# A nanobody against the molybdopterin synthase sulfur carrier subunit

The target is the molybdopterin synthase sulfur carrier subunit from Actinomycetes.

Target sequence: MTNDVYSPEPGASRAPSGDEGGTGLVVRVRYFAGARAAAGTAEESVQLPVGSTVHDAVAAMRARHGEGLSRVLAASSFLVDGVAVRDRSVVLSDGSGLDVLPPFAGG

Starting nanobody, numbered sequentially: QVQLVESGGGLVQAGGSLRLSCAASGITEIILFMAWYRQDPGKQRALVARIFINGETYYDDSVKGRFTISRDNAKNTVHLQMNSLKPEDTAVYYCNAVTLRRMESYWGQGTQVTVSS

Predicted structure:
């Protein structure tokens, strides 16, 4: 039983998966509430190099979607496979789910 | 002491139904959402369904139209009605709750669902 929110394991299955030719890992990103509206989709897959972190995934999402989503992401909380991420330097695994949870607006 | 207690798992024939339940106790903050995840051997837990305090729901594509998530906010209880079960639904199912302000994530111990032909 650990106190860590997320404990990535960088040594296992570090070979690229999926397409030959350099793809590393695939992250399933899910957008909720205002993040879904800003992204224009409920979910998407993001390909990243092996060793990529939550920070890197967020940067890729910003690059793909532009400034509207970037503002929402700055205020959002993130879950990796249902576990809250407080430190965006957490390393992702192939097939990780990344949930984007903006603040629930109170109006 | 926070506890999430799952029930309702078991063995069922394909085409059958099960209802999973999970009761959360010891959480003193408003629960933003409750969810069900599944875990296959050697794989990461995968989100199956989620229900927010405002009633908004999410379902993985593989279960849409067959599974229904519901919650009783007064009792901090979540249910997963699983209809038209298939052998590929066989997994350990975990209850999850995440709090509104602190975003603390809590998990149950898991309940086995086995769907036979």
């Amino acid at each position: 039983m650990t106190n860590d929110v997320y404990s990535p394991e960088p040594g296992a299955s570090r070979a690229p998966s999926g397409d030959e030719g350099g793809t590393g890992l695939v992250v399933r990103v899910r957008y909720f509430a205002g993040a879904r509206a800003a992204a224009g989709t409920a979910e998407e897959s993001v390909q990243l190099p092996v060793g990529s972190t939550v920070h890197d995934a967020v940067a890729a999402m910003r690059a793909r979607h532009g400034e509207g989503l970037s503002r929402v992401l700055a205020a959002s909380s993130f879950l990796v496979d249902g576990v809250a991420v407080r430190d965006r330097s957490v390393v992702l695994s192939d097939g990780s789910g990344l949930d984007v949870l903006p603040p629930f607006a109170g109006g | 002491q926070v506890q999430l207690v799952e029930s309702g798992g078991g063995l069922v024939q394909a085409g059958g139904s099960l209802r999973l339940s999970c009761a959360a106790s010891g959480i003193t903050e408003i629960i933003l959402f409750m969810a069900w995840y599944r875990q296959d051997p050697g794989k990461q837990r995968a989100l199956v369904a989620r229900i927010f305090i405002n009633g908004e729901t999410y379902y993985d594509d593989s279960v849409k139209g067959r599974f229904t998530i519901s919650r009783d906010n007064a009792k901090n209880t979540v249910h997963l009605q699983m209809n038209s079960l298939k052998p590929e639904d066989t997994a350990v199912y975990y209850c999850n709750a995440v709090t509104l302000r602190r975003m603390e994530s809590y998990w149950g111990q898991g309940t086995q669902v086995t769907v036979s032909s």

All structures and binding effects here, however believable, are computed rather than measured.

## CDR2 and the target's Phe32

The first variant is Phe52Tyr, in CDR2, where the binder's ring lies against the target's Phe32, Leu101 and Phe104. Predicted binding is reduced, and the model cannot place the binder reliably. The added hydroxyl probably suits these nonpolar surroundings poorly.

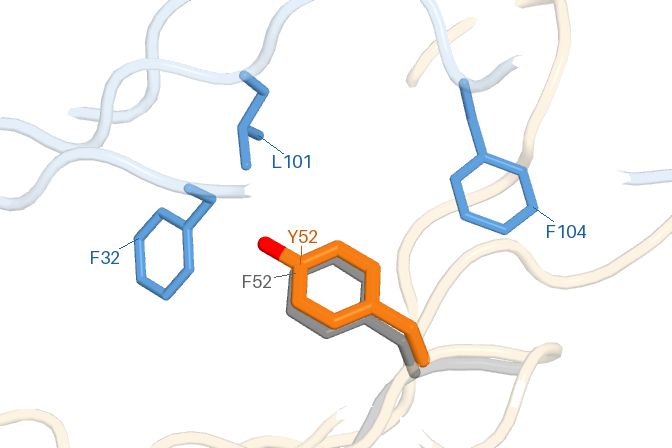
Phe52Tyr, with the old side chain gray, the new one orange and target Phe32, Leu101 and Phe104 blue. Each close-up shows one of several predicted models, with close polar atoms joined by dashes; the description keeps to bonds found in a majority of the models.

Tyr58Leu/Arg102Asn/Ser105Thr alters CDR2 and CDR3. The tyrosine rests on target Arg30 and Phe32 and hydrogen-bonds to Arg30 and Glu43, the arginine grazes target Arg86, and the serine hydrogen-bonds to the backbone of target Gly82. The variant scores far below the starting design. Its pose is uncertain, and no single change can be blamed.

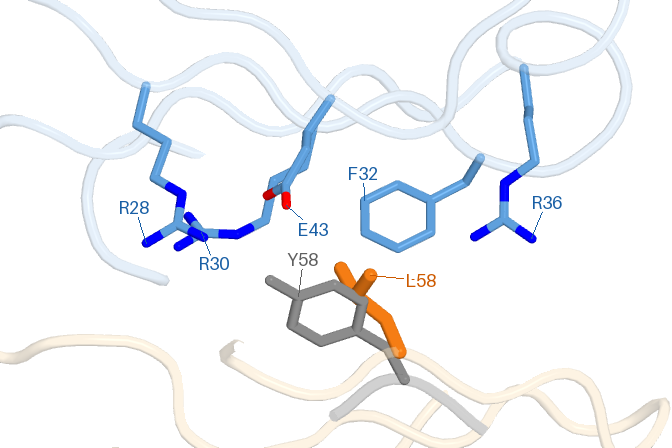
Tyr58Leu beside target Arg28, Arg30, Phe32, Arg36 and Glu43.

## Around the target's Leu79 and Leu101

Met103Phe replaces a CDR3 side chain that touches target Leu101. Predicted affinity rises, making this the running best. The ring keeps that contact and adds target Ser77, Phe78, Leu79 and Ala84, while the binder's backbone at 102 and 103 hydrogen-bonds to target Arg86. A broad, rigid ring seems to cover this largely nonpolar patch better than a flexible chain.

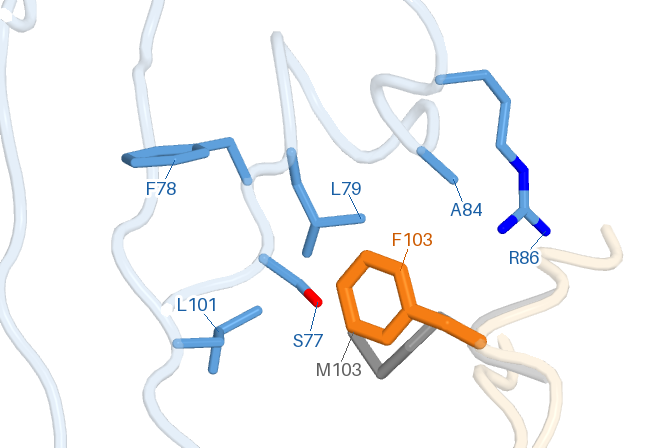
Met103Phe among target Ser77, Phe78, Leu79, Ala84, Arg86 and Leu101.

Arg50His changes a CDR2 residue that forms a salt bridge with target Asp99. Predicted affinity falls sharply, and no dependable pose emerges. Lost charge or an ill-fitting ring could be responsible.

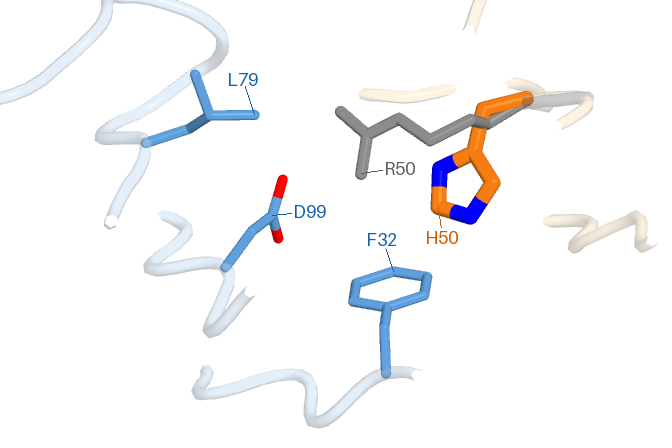
Arg50His, overlaid on the earlier pose, near target Phe32, Leu79 and Asp99.

Leu32Phe/Phe33Glu/Tyr58Phe brings in CDR1. The binder's Leu32 touches target Phe104, its Phe33 meets target Leu79 and Leu101, and its Tyr58 engages target Arg30 and Phe32. The variant is predicted to bind far worse, with no settled pose. A carboxylate beside two leucines may be costly, but the changes cannot be separated.

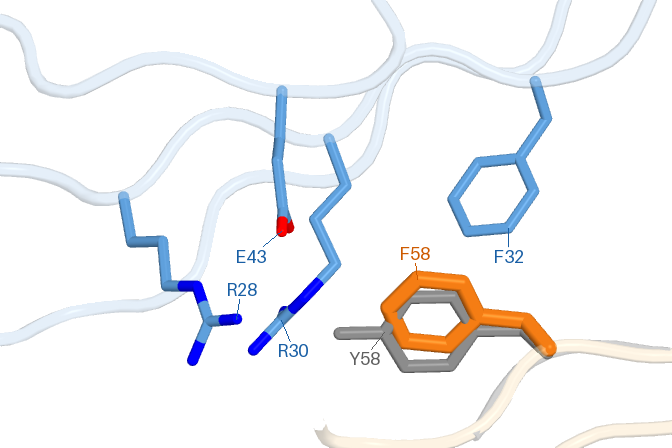
Tyr58Phe, overlaid on the earlier pose, with target Arg28, Arg30, Phe32 and Glu43.

## The target's arginines

Arg102Pro alters a CDR3 residue whose backbone hydrogen-bonds to target Arg86. Predicted binding is essentially unchanged, and arginine stays. Proline makes no lasting contact and binder Phe103 loses target Phe78, but binder Glu104 gains a salt bridge to target Arg86, which may compensate.

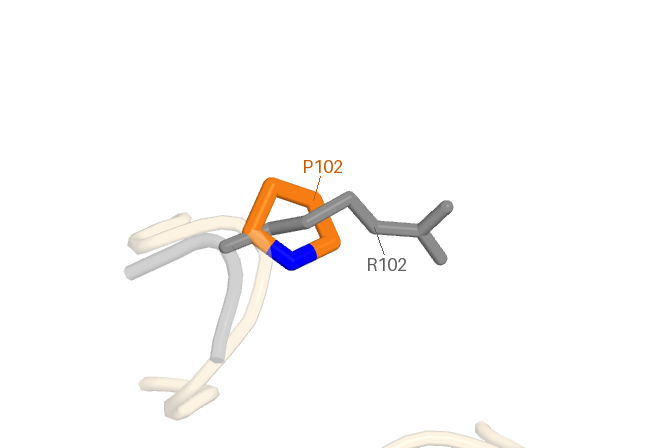
Arg102Pro, with no target residue near enough to draw.

Phe33Ile/Phe52Ile/Tyr58Trp exchanges three aromatics that together cover the target's Arg30, Phe32, Leu79, Leu101 and Phe104. It scores far below the running best and cannot be placed with confidence. Reshaping so much surface plausibly spoils the fit, though each change's share is unknown.

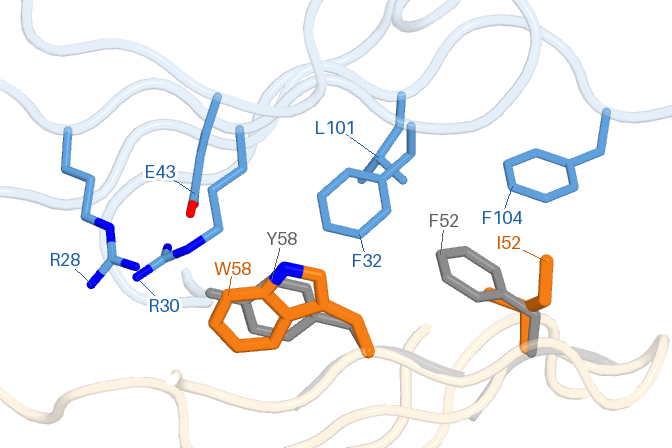
Tyr58Trp and Phe52Ile, overlaid on the earlier pose, near target Arg30, Phe32, Leu101 and Phe104.

Tyr58Gln changes only the tyrosine lying on target Arg30 and Phe32 and hydrogen-bonding to the former. Predicted binding is greatly reduced, leaving the pose unresolved. Glutamine can still form hydrogen bonds, so the flat ring, well suited to lying against arginine and phenylalanine, is probably what it lacks.

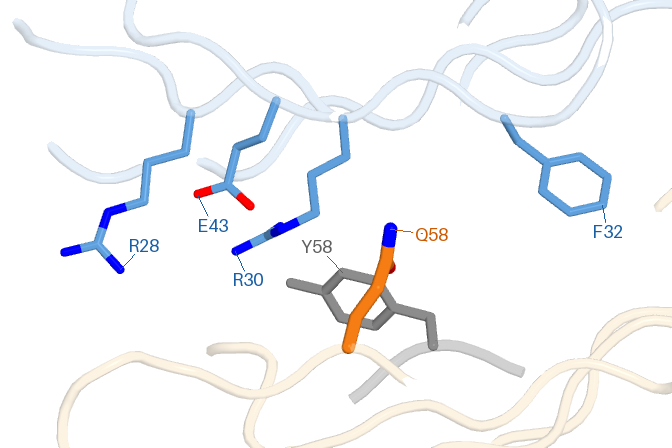
Tyr58Gln beside target Arg28, Arg30, Phe32 and Glu43.

Glu104Arg reverses the charge of a CDR3 residue that only brushes target Arg86. By the model, this variant is less likely to bind. There is no trustworthy pose, but repulsion between the two arginines is a reasonable guess.

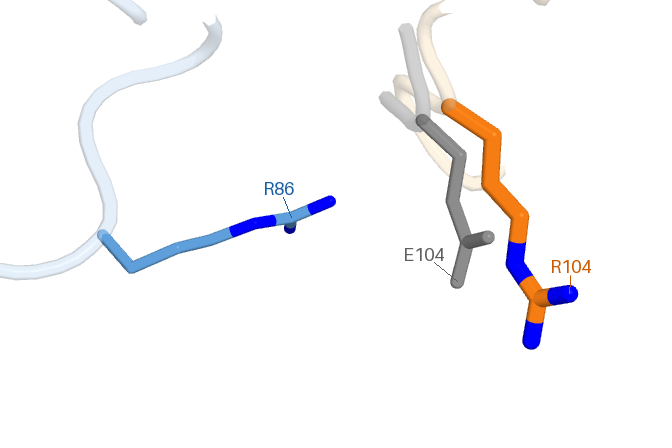
Glu104Arg next to target Arg86.

## CDR1, CDR2 and the target's strands

Arg50Tyr returns to the binder's salt bridge with target Asp99. The variant scores far below the running best, its placement uncertain. Histidine and tyrosine both remove the full charge and introduce a ring, so either explanation remains open.

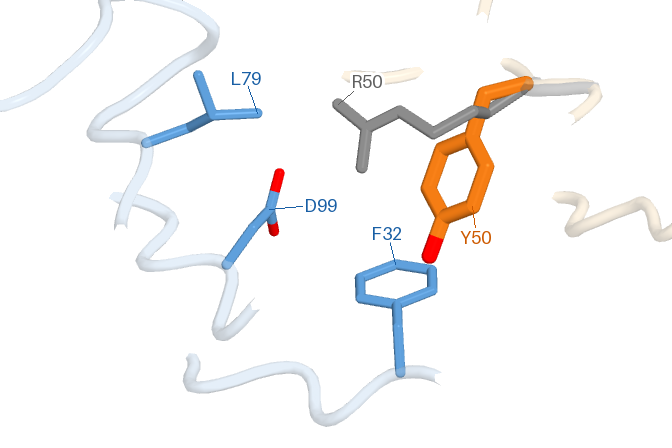
Arg50Tyr, overlaid on the earlier pose, near target Phe32, Leu79 and Asp99.

Phe33Ser puts a small polar residue where a CDR1 ring contacts target Leu79 and Leu101. Predicted binding is greatly improved, and the change is kept. Serine itself makes no persistent contact, but binder Val98 now reaches target Leu79, and binder Glu56 hydrogen-bonds to the backbone of target Ala33. The ring may have been keeping other residues from seating closely.

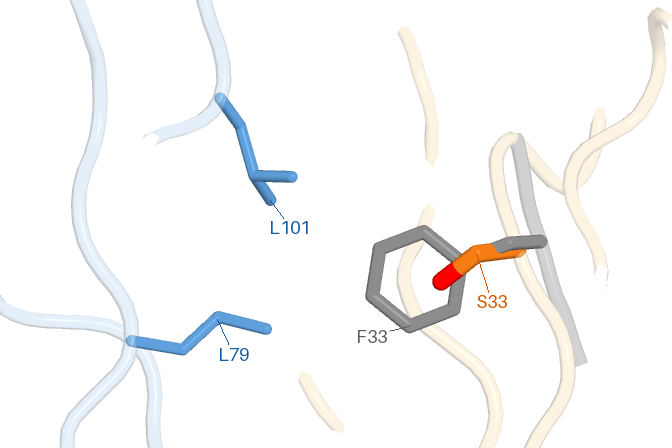
Phe33Ser with target Leu79 and Leu101.

On this background, Arg50Leu swaps the partner of target Asp99 for an aliphatic side chain. Predicted affinity holds about level, so arginine remains. Leucine leans on target Phe32, and hydrogen bonds appear from binder Tyr58 to target Arg28 and from binder Ser105 to the backbone of target Ala84. The salt bridge looks dispensable here, suggesting that shape counted against the two rings, although both were tried before Phe33Ser.

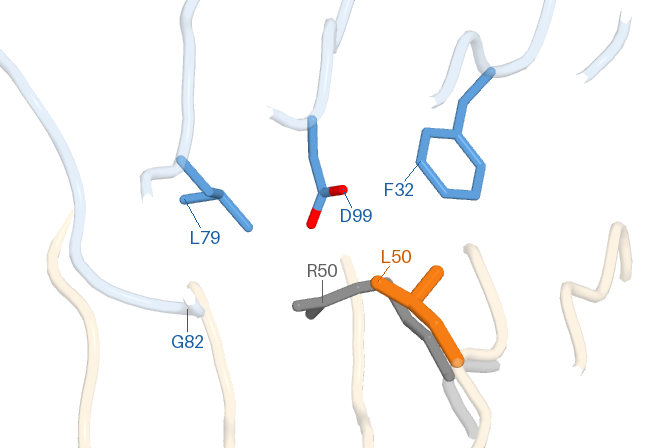
Arg50Leu among target Phe32, Leu79, Gly82 and Asp99.

Thr57Leu changes a CDR2 residue with no regular target contact. The variant scores above the running best and replaces it. Leucine makes no regular contact either, so the interface does not explain the gain.

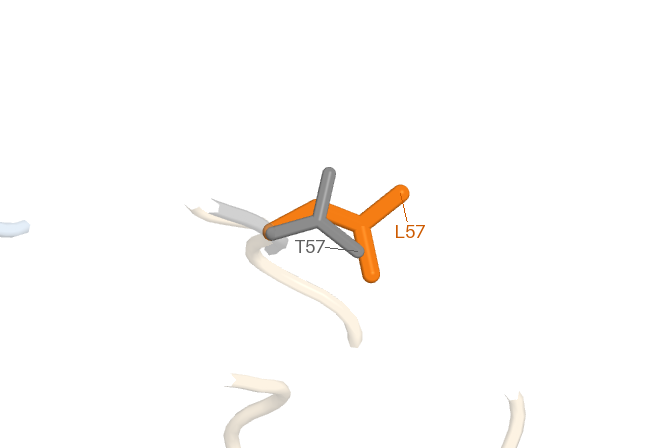
Thr57Leu, with no target residue close enough to show.

Glu29Asp/Leu32Asp/Asn54Asp places aspartates in CDR1 and CDR2. The binder's Glu29 has no stable partner, while its Leu32 and Asn54 both touch target Phe104. This variant is predicted to bind better, and all three changes carry forward. Of the aspartates, only Asp32 even grazes that ring. Binder Gln44 gains a hydrogen bond to target Asp81, while binder Arg50 loses its salt bridge and binder Phe52 loses target Phe104. These mostly lost contacts do not account for the improvement, and no one change can be credited.

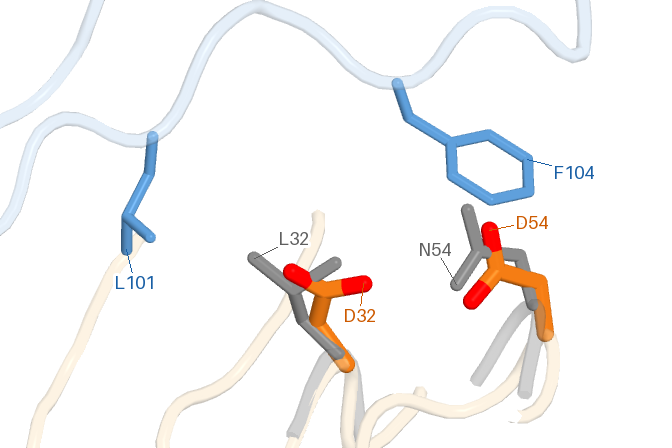
Leu32Asp and Asn54Asp near target Leu101 and Phe104.

## CDR3 and the target's Ser77 to Arg86 stretch

Phe103Met restores methionine where the ring spans target Ser77, Phe78, Leu79, Ala84 and Leu101. Predicted affinity falls steeply. The backbone bond to target Arg86 survives, but contact with target Phe78 and Ala84 goes, as does the bond from binder Tyr58 to target Arg28. This supports the idea that the ring's breadth matters.

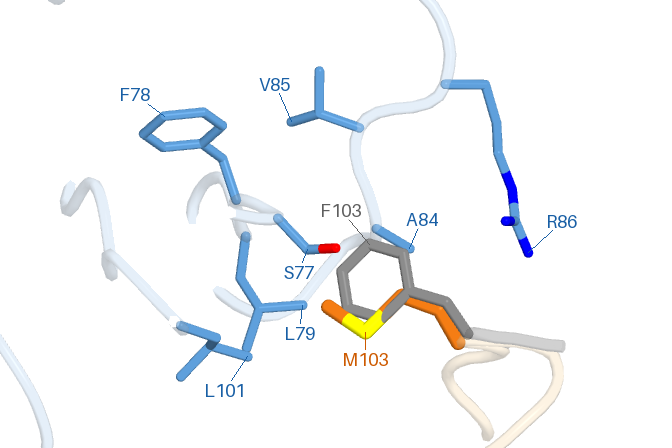
Phe103Met among target Ser77, Phe78, Leu79, Ala84, Arg86 and Leu101.

In Arg50Tyr/Tyr58Gln/Ser105Ala, the outgoing arginine only skims target Leu79, Gly82 and Asp99. The tyrosine engages target Arg28, Arg30 and Phe32, and the serine hydrogen-bonds to the backbone of target Gly82. The model finds the variant much less likely to bind and gives no firm pose. The first two changes were each damaging alone, so little can be inferred about alanine.

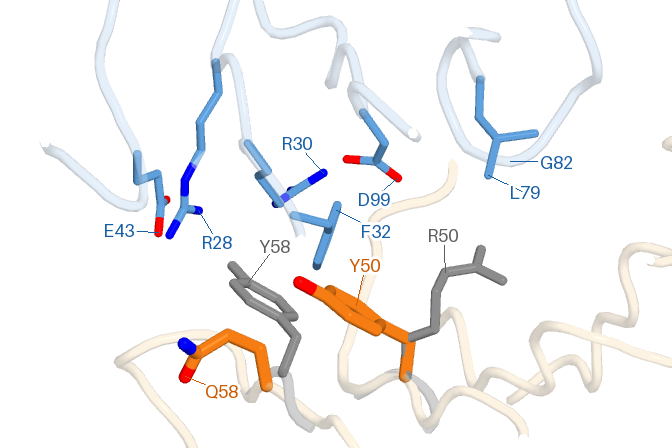
Tyr58Gln and Arg50Tyr, overlaid on the earlier pose, near target Arg28, Arg30, Phe32, Leu79 and Asp99.

Phe103Leu puts a branched side chain in place of the ring on the patch around target Leu79. Predicted binding is strongly reduced. Leucine retains target Ser77, Ala84 and the backbone bond to Arg86, but misses Phe78, Leu79 and Leu101. Binder Gln44 also switches from target Asp81 to the Asp94 backbone. Hydrophobicity without the ring's reach appears insufficient.

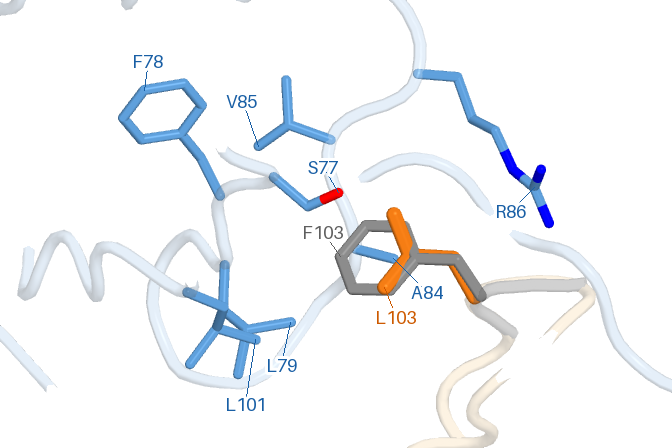
Phe103Leu among target Ser77, Phe78, Leu79, Ala84, Arg86 and Leu101.

Asp54Asn/Leu100Lys/Phe103Met changes an aspartate with no steady partner, a CDR3 leucine resting on target Phe104, and the same ring. It scores far below the running best. Asparagine remains unengaged, lysine merely brushes target Phe104 and Gly107, and methionine again misses target Phe78 and Ala84. The hydrogen bonds from binder Gln44 to target Asp81 and binder Tyr58 to target Arg28 also disappear. Phe103Met alone could explain the drop.

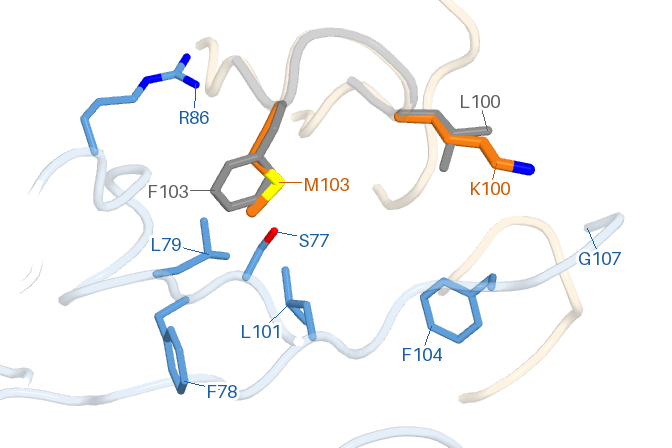
Phe103Met and Leu100Lys with target Ser77, Phe78, Leu79, Leu101, Phe104 and Gly107.

## The whole interface

The best design carries Glu29Asp/Leu32Asp/Phe33Ser/Asn54Asp/Thr57Leu/Met103Phe. It is predicted to bind far better than the start, with a confidently modelled interface.

Final sequence: QVQLVESGGGLVQAGGSLRLSCAASGITDIIDSMAWYRQDPGKQRALVARIFIDGELYYDDSVKGRFTISRDNAKNTVHLQMNSLKPEDTAVYYCNAVTLRRFESYWGQGTQVTVSS

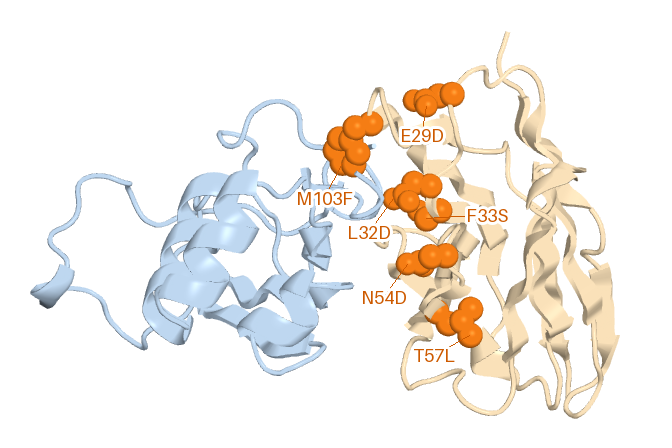
The final complex, with the target pale blue, the binder pale orange and changed side chains as orange spheres.

The predictions favor three aromatic anchors on the binder: Phe103 on the patch around target Leu79, Phe52 against target Phe32 and Leu101, and Tyr58 across target Arg28, Arg30 and Phe32. They also prefer a small serine to phenylalanine at binder position 33.

Around this core, the binder's nonpolar Val98 meets target Leu79, and its Ile53 and Leu100 meet target Phe104. Its acidic Glu56 and Asp60 pair with target Arg36 and Arg28, while its Tyr37, Gln44, Ser105 and Trp107 hold the target's Asp81–Gly82 loop. None of these binder residues is tested alone. Binder Leu57 and the three new aspartates, as a group, are favored for unclear reasons.

On the binder, the predictions argue against methionine or leucine at 103, an added hydroxyl at 52, glutamine at 58, a positive charge at 104, and rings at 50, where arginine or leucine appears to serve.